# A minibinder against the ribonuclease P protein

The target is the protein component of ribonuclease P, the enzyme that trims the 5′ leader from precursor tRNA, here from an unclassified alphaproteobacterium. The site is a helical surface where a cluster of arginines lies beside smaller polar and hydrophobic residues.

Target sequence: MPSQPLERLRKRSEFLNVAKTGERYVTPAFIIQIYQRSPEGPFRYGITASRKVGGAVKRNRAKRRLRALLSQILSAMGRSGIDYVFIAREEILRRNFALMGQELEKALIKLHER

Starting binder sequence: HMTEEEKQKKFKELKELITSQIEKLMKEGYSFKKAVQIIVDIYYSNPAFAGYIEILDKLFDELEEEAAKQ

A model of the two together, with the target as the first chain:
């Protein structure tokens, strides 16, 4: 059976809406914001990096690491109709990858309980 | 635990392997940028390479920087 591609947020207005109206959870390496956009439909996600991360190379590395974490975890844990925004923090550049995966799972569980 | 010499040797080995894999993807029709994205996802998700993440970071920094020129 064909797999369904993960849908990305593309527009600045979509990111701002989640930031303005959603709930958030802070970890050392990233911030998660969620917003129940609809009771149904695909979840969507967006990735950005804090300006504190640094220049273009470091920002790209930060986003790259975050996307890799998400490709495994969000496919399994994403919920219908939710828009997710993930903001990479400077710590992501050096934080243990397995630990960040555990932190992401814990954060999603906590946010979904609300 | 790896010495700096061991890290440099492994970097060179991985770079050769990854370059070959990127070239194969491009022959299949992917752009360089897309091929790099595919390879990044494969390597970061593979537990066999968990011990080489720092080396992969450096290598992928270089590849993504090259991709931005195209």
């Amino acid at each position: 059976m064909p797999s369904q591609p993960l849908e990305r947020l593309r527009k600045r207005s979509e990111f701002l809406n989640v930031a303005k109206t959603g709930e958030r959870y802070v970890t050392p390496a990233f911030i998660i914001q969620i917003y129940q956009r609809s009771p149904e439909g695909p979840f969507r996600y967006g990735i950005t990096a804090s300006r504190k991360v640094g220049g273009a190379v470091k920002r790209n590395r930060a986003k790259r690491r975050l996307r890799a974490l998400l490709s495994q975890i969000l496919s399994a844990m994403g919920r219908s109709g939710i828009d997710y925004v993930f903001i990479a923090r400077e710590e992501i550049l050096r934080r243990n990858f397995a630990l960040m995966g555990q932190e992401l799972e814990k954060a999603l569980i906590k946010l979904h309980e609300r | 635990h790896m010495t700096e010499e061991e890290k440099q040797k492994k970097f060179k080995e991985l770079k050769e392997l990854i370059t070959s894999q990127i070239e194969k993807l491009m022959k299949e029709g992917y752009s360089f940028k897309k091929a790099v994205q595919i390879i990044v996802d494969i390597y970061y998700s593979n537990p066999a390479f968990a011990g080489y993440i720092e080396i992969l970071d450096k290598l992928f920094d270089e590849l993504e920087e090259e991709a931005a020129k195209q």

Every effect described here rests on a computer's assessment of a predicted interface, so neither structures nor outcomes are measured.

The 70-residue binder meets the target with its second and third helices. From helix 2, V40 and Y44 lie against target R64. Y44 also hydrogen-bonds to that arginine and touches target A68, while binder S45 meets target Q72. Helix 3 presents D57, F60, D61, E64 and E65 to the stretch of target containing V57, R61, R64 and R65.

Each candidate is made from, and compared with, the reference, meaning the best design so far. Mutations are always in the binder.

## Helices 2 and 3 and the scaffold behind them

The first candidate, D61E, is expected to hurt badly. On helix 3, D61 forms salt bridges with target R61 and R64 and rests against target V57. Glutamate keeps the charge but adds a methylene, and no reliable binding mode emerges. This suggests that the reach of the carboxylate matters here, so even a conservative swap can be costly.

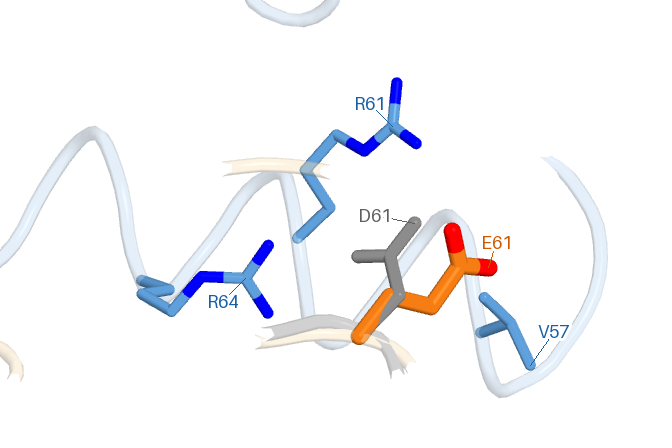
D61E overlaid on the reference pose near target V57, R61 and R64, with the old side chain gray, the new one orange and target residues blue. Only one of the repeated predictions is pictured each time, with dashes for its possible hydrogen bonds; the text follows the consensus of the predictions, so the two can differ.

Q37Y is expected to help. The glutamine on helix 2 has no consistent partner, whereas tyrosine lies against target R67. An aromatic ring offers a broad surface to an arginine side chain, which may account for the gain in this background. This candidate becomes the reference.

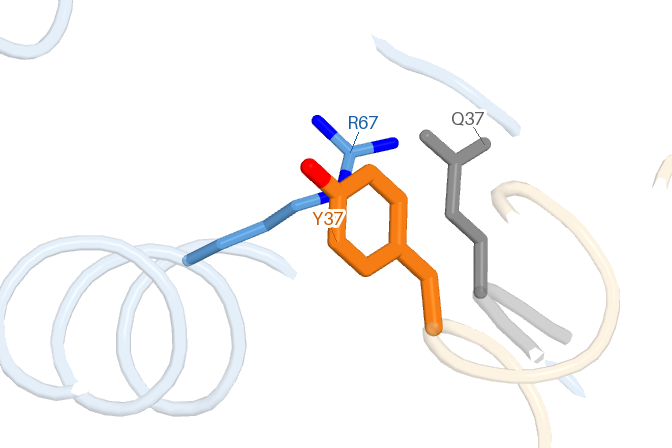
Q37Y beside target R67.

S20P is expected to hurt considerably, and is set aside. Neither residue at this helix 1 position holds a contact with the target, although binder D41 gains a salt bridge with target R67. Proline lacks the backbone NH used in helical hydrogen bonds and could reshape the scaffold, but the contacts do not explain the loss.

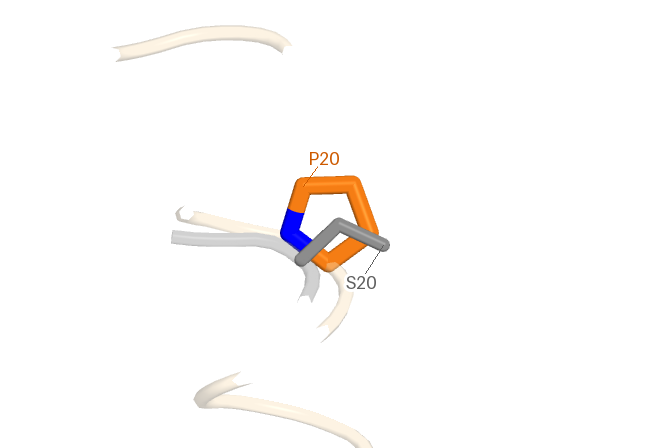
S20P, with no target residue close enough to draw.

With D61Q, the change is expected to hurt severely. A longer, neutral amide cannot reproduce the aspartate's salt bridges to target R61 and R64, and the binder's placement becomes uncertain. Alongside D61E, this points to a preference for a short acid.

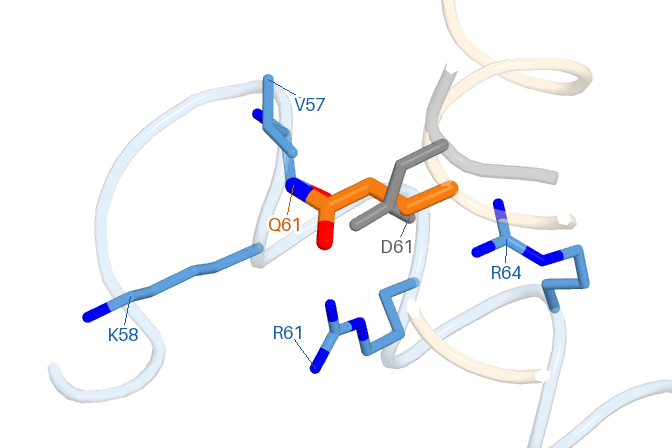
D61Q on the reference pose, with target V57, K58, R61 and R64.

## Along helix 3

D57W/K58L is expected to hurt greatly. Binder D57 lies against target R61, forms a salt bridge with R65 and shares a backbone hydrogen bond with R64, while binder K58 only grazes target R61. With both made hydrophobic, no dependable complex is predicted. Trading a well-connected acid for a bulky indole is the likelier cause, though the pair does not isolate it.

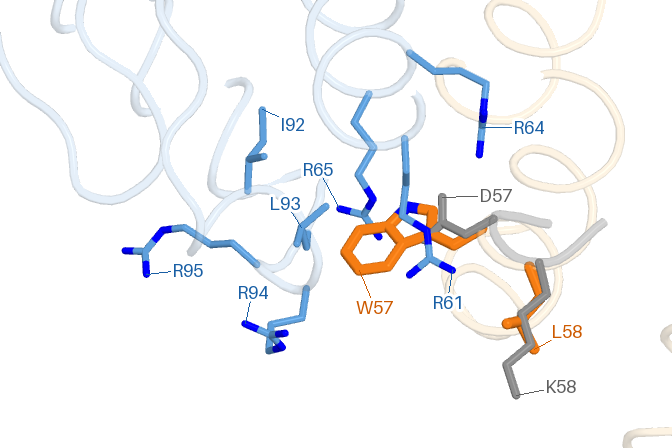
D57W/K58L on the reference pose, with target R61, R64, R65, I92, L93, R94 and R95.

I53A is expected to hurt. The isoleucine brushes target R65 and F97, and alanine keeps only the light touch on R65. Farther along the helix, binder D61 and E65 both lose contact with target V57. Hydrophobic bulk at position 53 may therefore help seat the whole helix, even where its own contacts look minor.

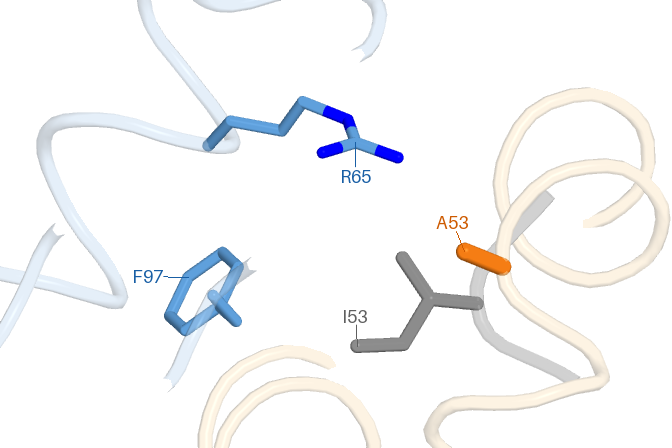
I53A with target R65 and F97.

The pair I53M/D57N is expected to hurt a great deal, and it yields no trustworthy pose. Methionine puts a flexible chain where branched isoleucine borders target R65 and F97. Asparagine keeps the size of binder D57 but removes the charge that pairs with target R65. Either mutation could be responsible.

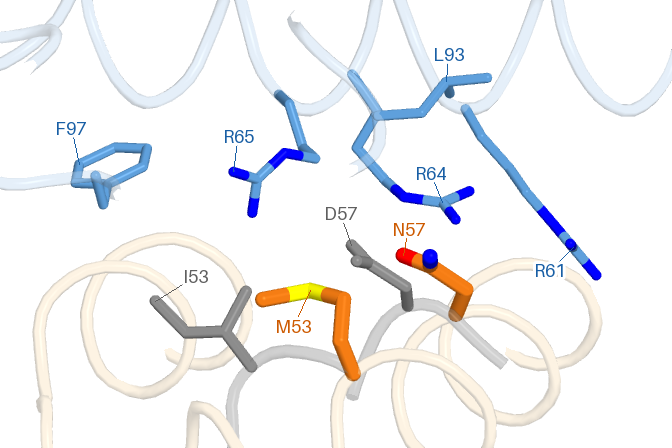
I53M/D57N with target R61, R64, R65, L93 and F97.

D57E/E64Y is likewise expected to hurt badly. One mutation lengthens the acid facing target R65, and the other removes an acid that leans on target R64 and forms a salt bridge with it. The binder has no well-defined position afterward. Disturbed charge pairing is a reasonable inference, without saying which site matters more.

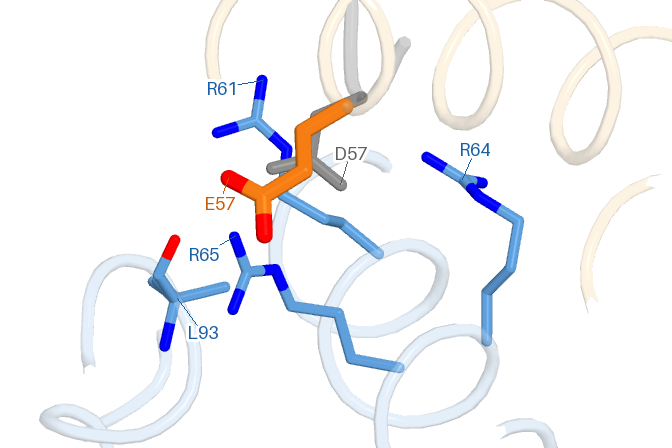
D57E on the reference pose, with target R61, R64, R65 and L93.

On its own, E64K is expected to hurt severely. Lysine puts a positive charge where glutamate pairs with target R64, and the prediction no longer settles on a complex. Attraction has probably turned to repulsion. The reference still carries only Q37Y.

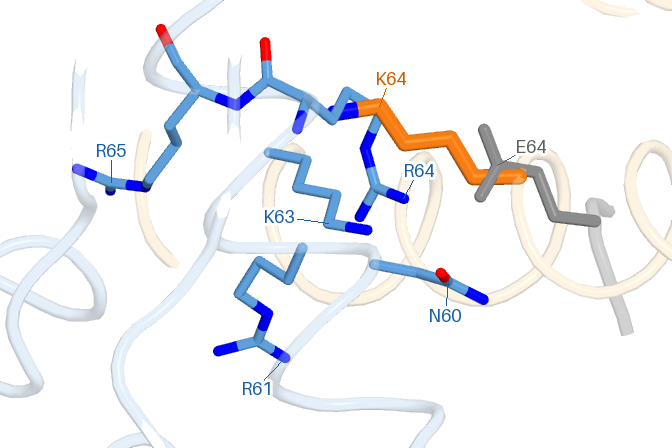
E64K on the reference pose, with target N60, R61, K63, R64 and R65.

## The rim of the interface and helix 2

L17K/E23K/E65Y is expected to help. Positions 17 and 23, on helix 1, have no lasting target contact before or after. On helix 3, tyrosine takes over the glutamate's contact with target V57, and binder D61 gains packing against target R61. A ring plausibly suits valine better than a carboxylate does, but the lysines could act indirectly, so no single mutation earns the credit. All three join Q37Y in the reference.

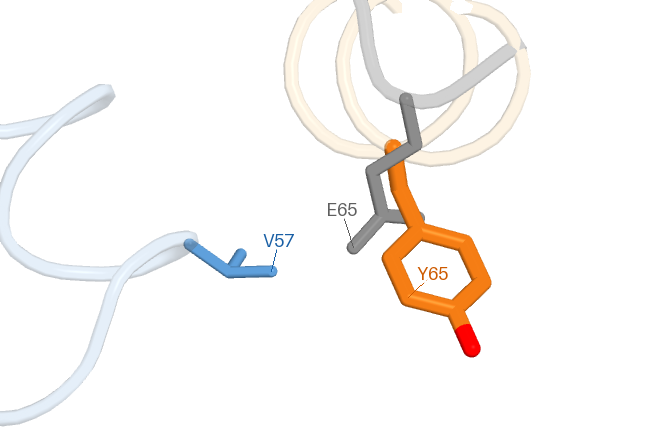
E65Y beside target V57.

I38L/V40Q/Y65F is expected to hurt greatly. Leucine loses the isoleucine's contact with target P2, and phenylalanine loses the tyrosine's contact with target V57. Glutamine stays against target R64, as valine does, and adds a hydrogen bond to target R67. Elsewhere, binder Y44 gains packing and a hydrogen bond with target R64, while binder D61 stops packing against target R61. The new hydrogen bonds apparently fail to offset what is lost.

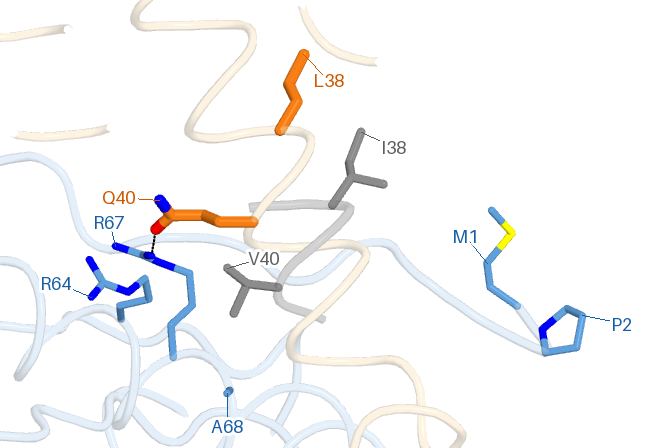
I38L and V40Q with target M1, P2, R64, R67 and A68.

Together, Y30F/Y37E/D41L are expected to hurt. Loop position 30 engages the target in neither form. Glutamate at 37 gives up the tyrosine's packing and hydrogen bond with target R67, despite its complementary charge. Leucine at 41 settles against target A68 and S71, which aspartate only skims, and binder Y44 gains contacts with target R64 and R65. However, binder I53 leaves target F97, and binder D61 loses its packing on target V57 and R61. Helix 2 may be gaining its fit at the expense of helix 3.

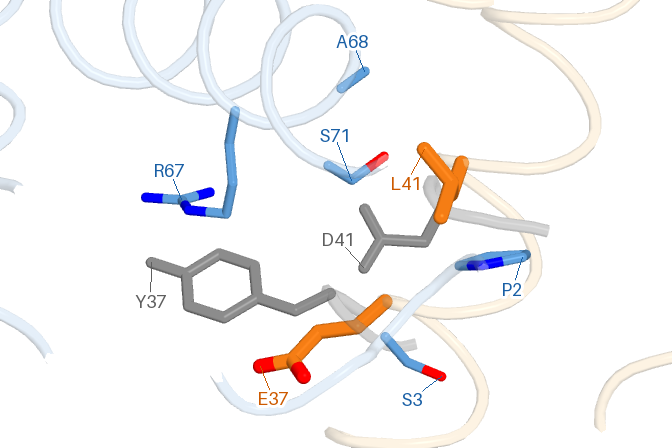
Y37E and D41L with target P2, S3, R67, A68 and S71.

## Around the target's arginine cluster

Repeated on the current reference, E64K is again expected to hurt badly. It removes the salt bridge to target R64 and leaves no credible binding mode. The same result in two backgrounds strengthens the inference that a positive charge is unwelcome here.

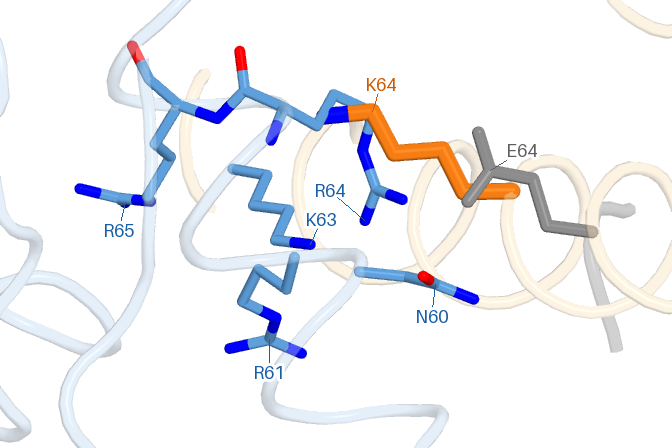
E64K overlaid on the current reference pose, with target N60, R61, K63, R64 and R65.

I38F/Y44N/D57G is expected to hurt heavily. In the reference, binder I38 touches target P2, Y44 covers target A68 and F97, and D57 engages target R61, R64 and R65. Asparagine removes the aromatic surface at 44, while glycine removes the acid at 57 and tends to loosen helices. The resulting pose is too uncertain to show which contacts survive, and the three effects cannot be separated.

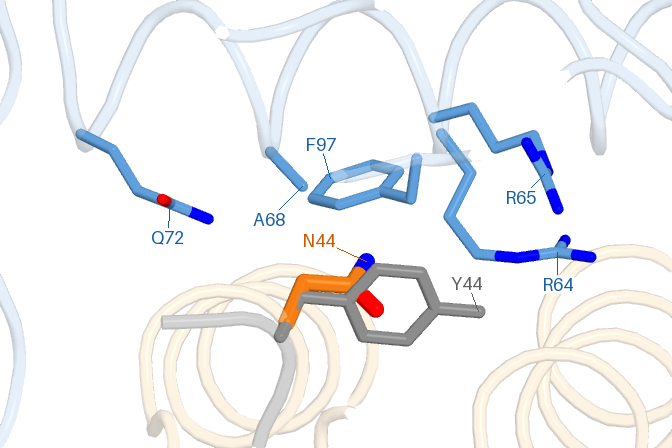
Y44N on the reference pose, with target R64, R65, A68, Q72 and F97.

D61W is expected to hurt severely. A large, uncharged ring replaces the small acid that nestles against target V57 and R61 and bridges to R61 and R64. No reliable complex results, consistent with a need for both compactness and negative charge.

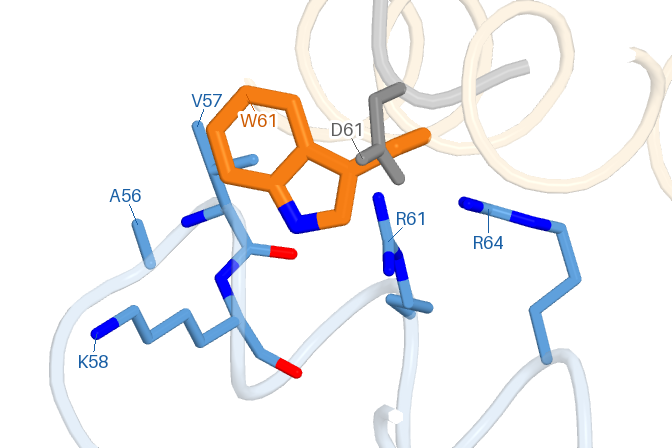
D61W on the reference pose, with target A56, V57, K58, R61 and R64.

The combination Y37R/V40W/D61N is expected to hurt greatly and leaves the binder's placement unresolved. Arginine brings like charge to a position that contacts target R67, tryptophan may crowd target R64, and asparagine cannot form the aspartate's salt bridges. The result fits the other substitutions of binder D61, though it does not test charge alone.

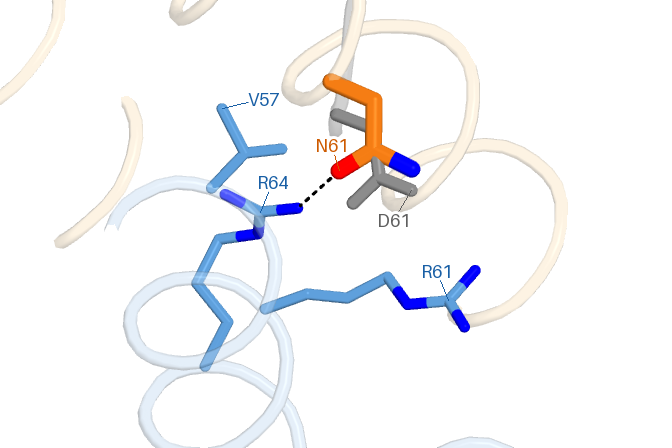
D61N with target V57, R61 and R64.

## Helix 2 and its surroundings

S20P/Y37Q is expected to help, and becomes the reference. Position 20 still makes no regular target contact. The restored glutamine at 37 loses the tyrosine's hydrogen bond but lies against target R67, which it does not do consistently in the starting design. These contacts do not explain the gain. S20P alone is strongly unfavorable in the earlier reference, so its effect may depend on residue 37 or on the intervening L17K/E23K/E65Y mutations.

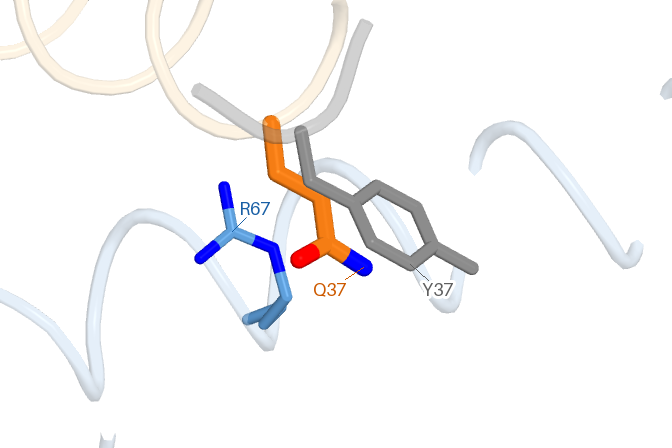
Y37Q beside target R67.

I38E/V40F/E54L is expected to hurt a great deal. Binder I38 and E54 have no stable target partners in this reference, whereas V40 sits against target R64. The candidate gives no convincing pose. Phenylalanine may be too large for the valine's place, although swapping hydrophobic and charged residues at 38 and 54 could also disturb the binder's own fold.

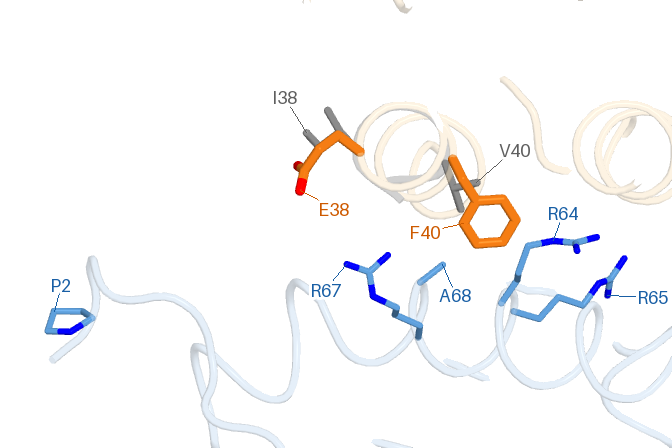
I38E and V40F with target P2, R64, R65, R67 and A68.

## The whole interface

The best design carries L17K/S20P/E23K/E65Y, with position 37 back at glutamine. Its interface is modelled with confidence, and its predicted binding is much better than that of the start.

Final binder sequence: HMTEEEKQKKFKELKEKITPQIKKLMKEGYSFKKAVQIIVDIYYSNPAFAGYIEILDKLFDELEYEAAKQ

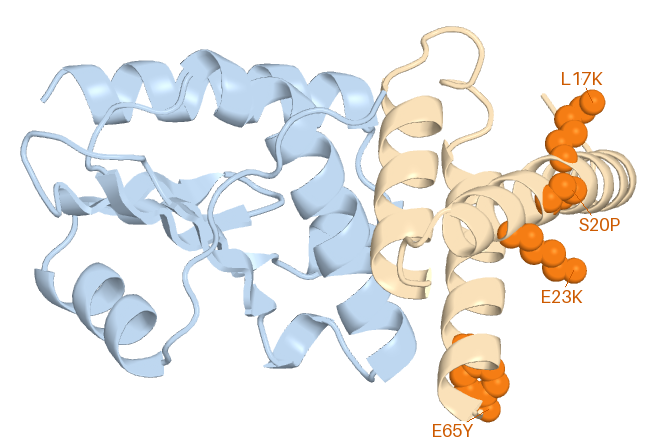
The final complex, with the target pale blue, the binder pale orange and side chains that differ from the start as orange spheres.

The predictions favor a row of acids on binder helix 3: D57 paired with target R65, D61 with target R61 and R64, and E64 with target R64. The evidence is firmest for aspartate at 61, where even glutamate is expected to hurt, and against lysine at 64. Support for D57 comes from its contacts and from combined mutations.

Around these charges, the favored design keeps close packing. Compact V40 and aromatic F60 lie on target R64, aromatic Y44 covers target A68 and F97, and I53, preferred to alanine, also meets target F97. Polar residues complete helix 2, with Q37 against target R67, D41 hydrogen-bonded to target S71 and S45 against target Q72. None of the four retained mutations makes a steady target contact in the final model, so they are best treated as a set whose benefit may be indirect.

The predictions argue against lengthening, neutralizing or reversing the helix 3 acids and against shrinking I53. More tentatively, they disfavor enlarging V40, removing the ring at 44, or adding contacts on helix 2 at the cost of those on helix 3.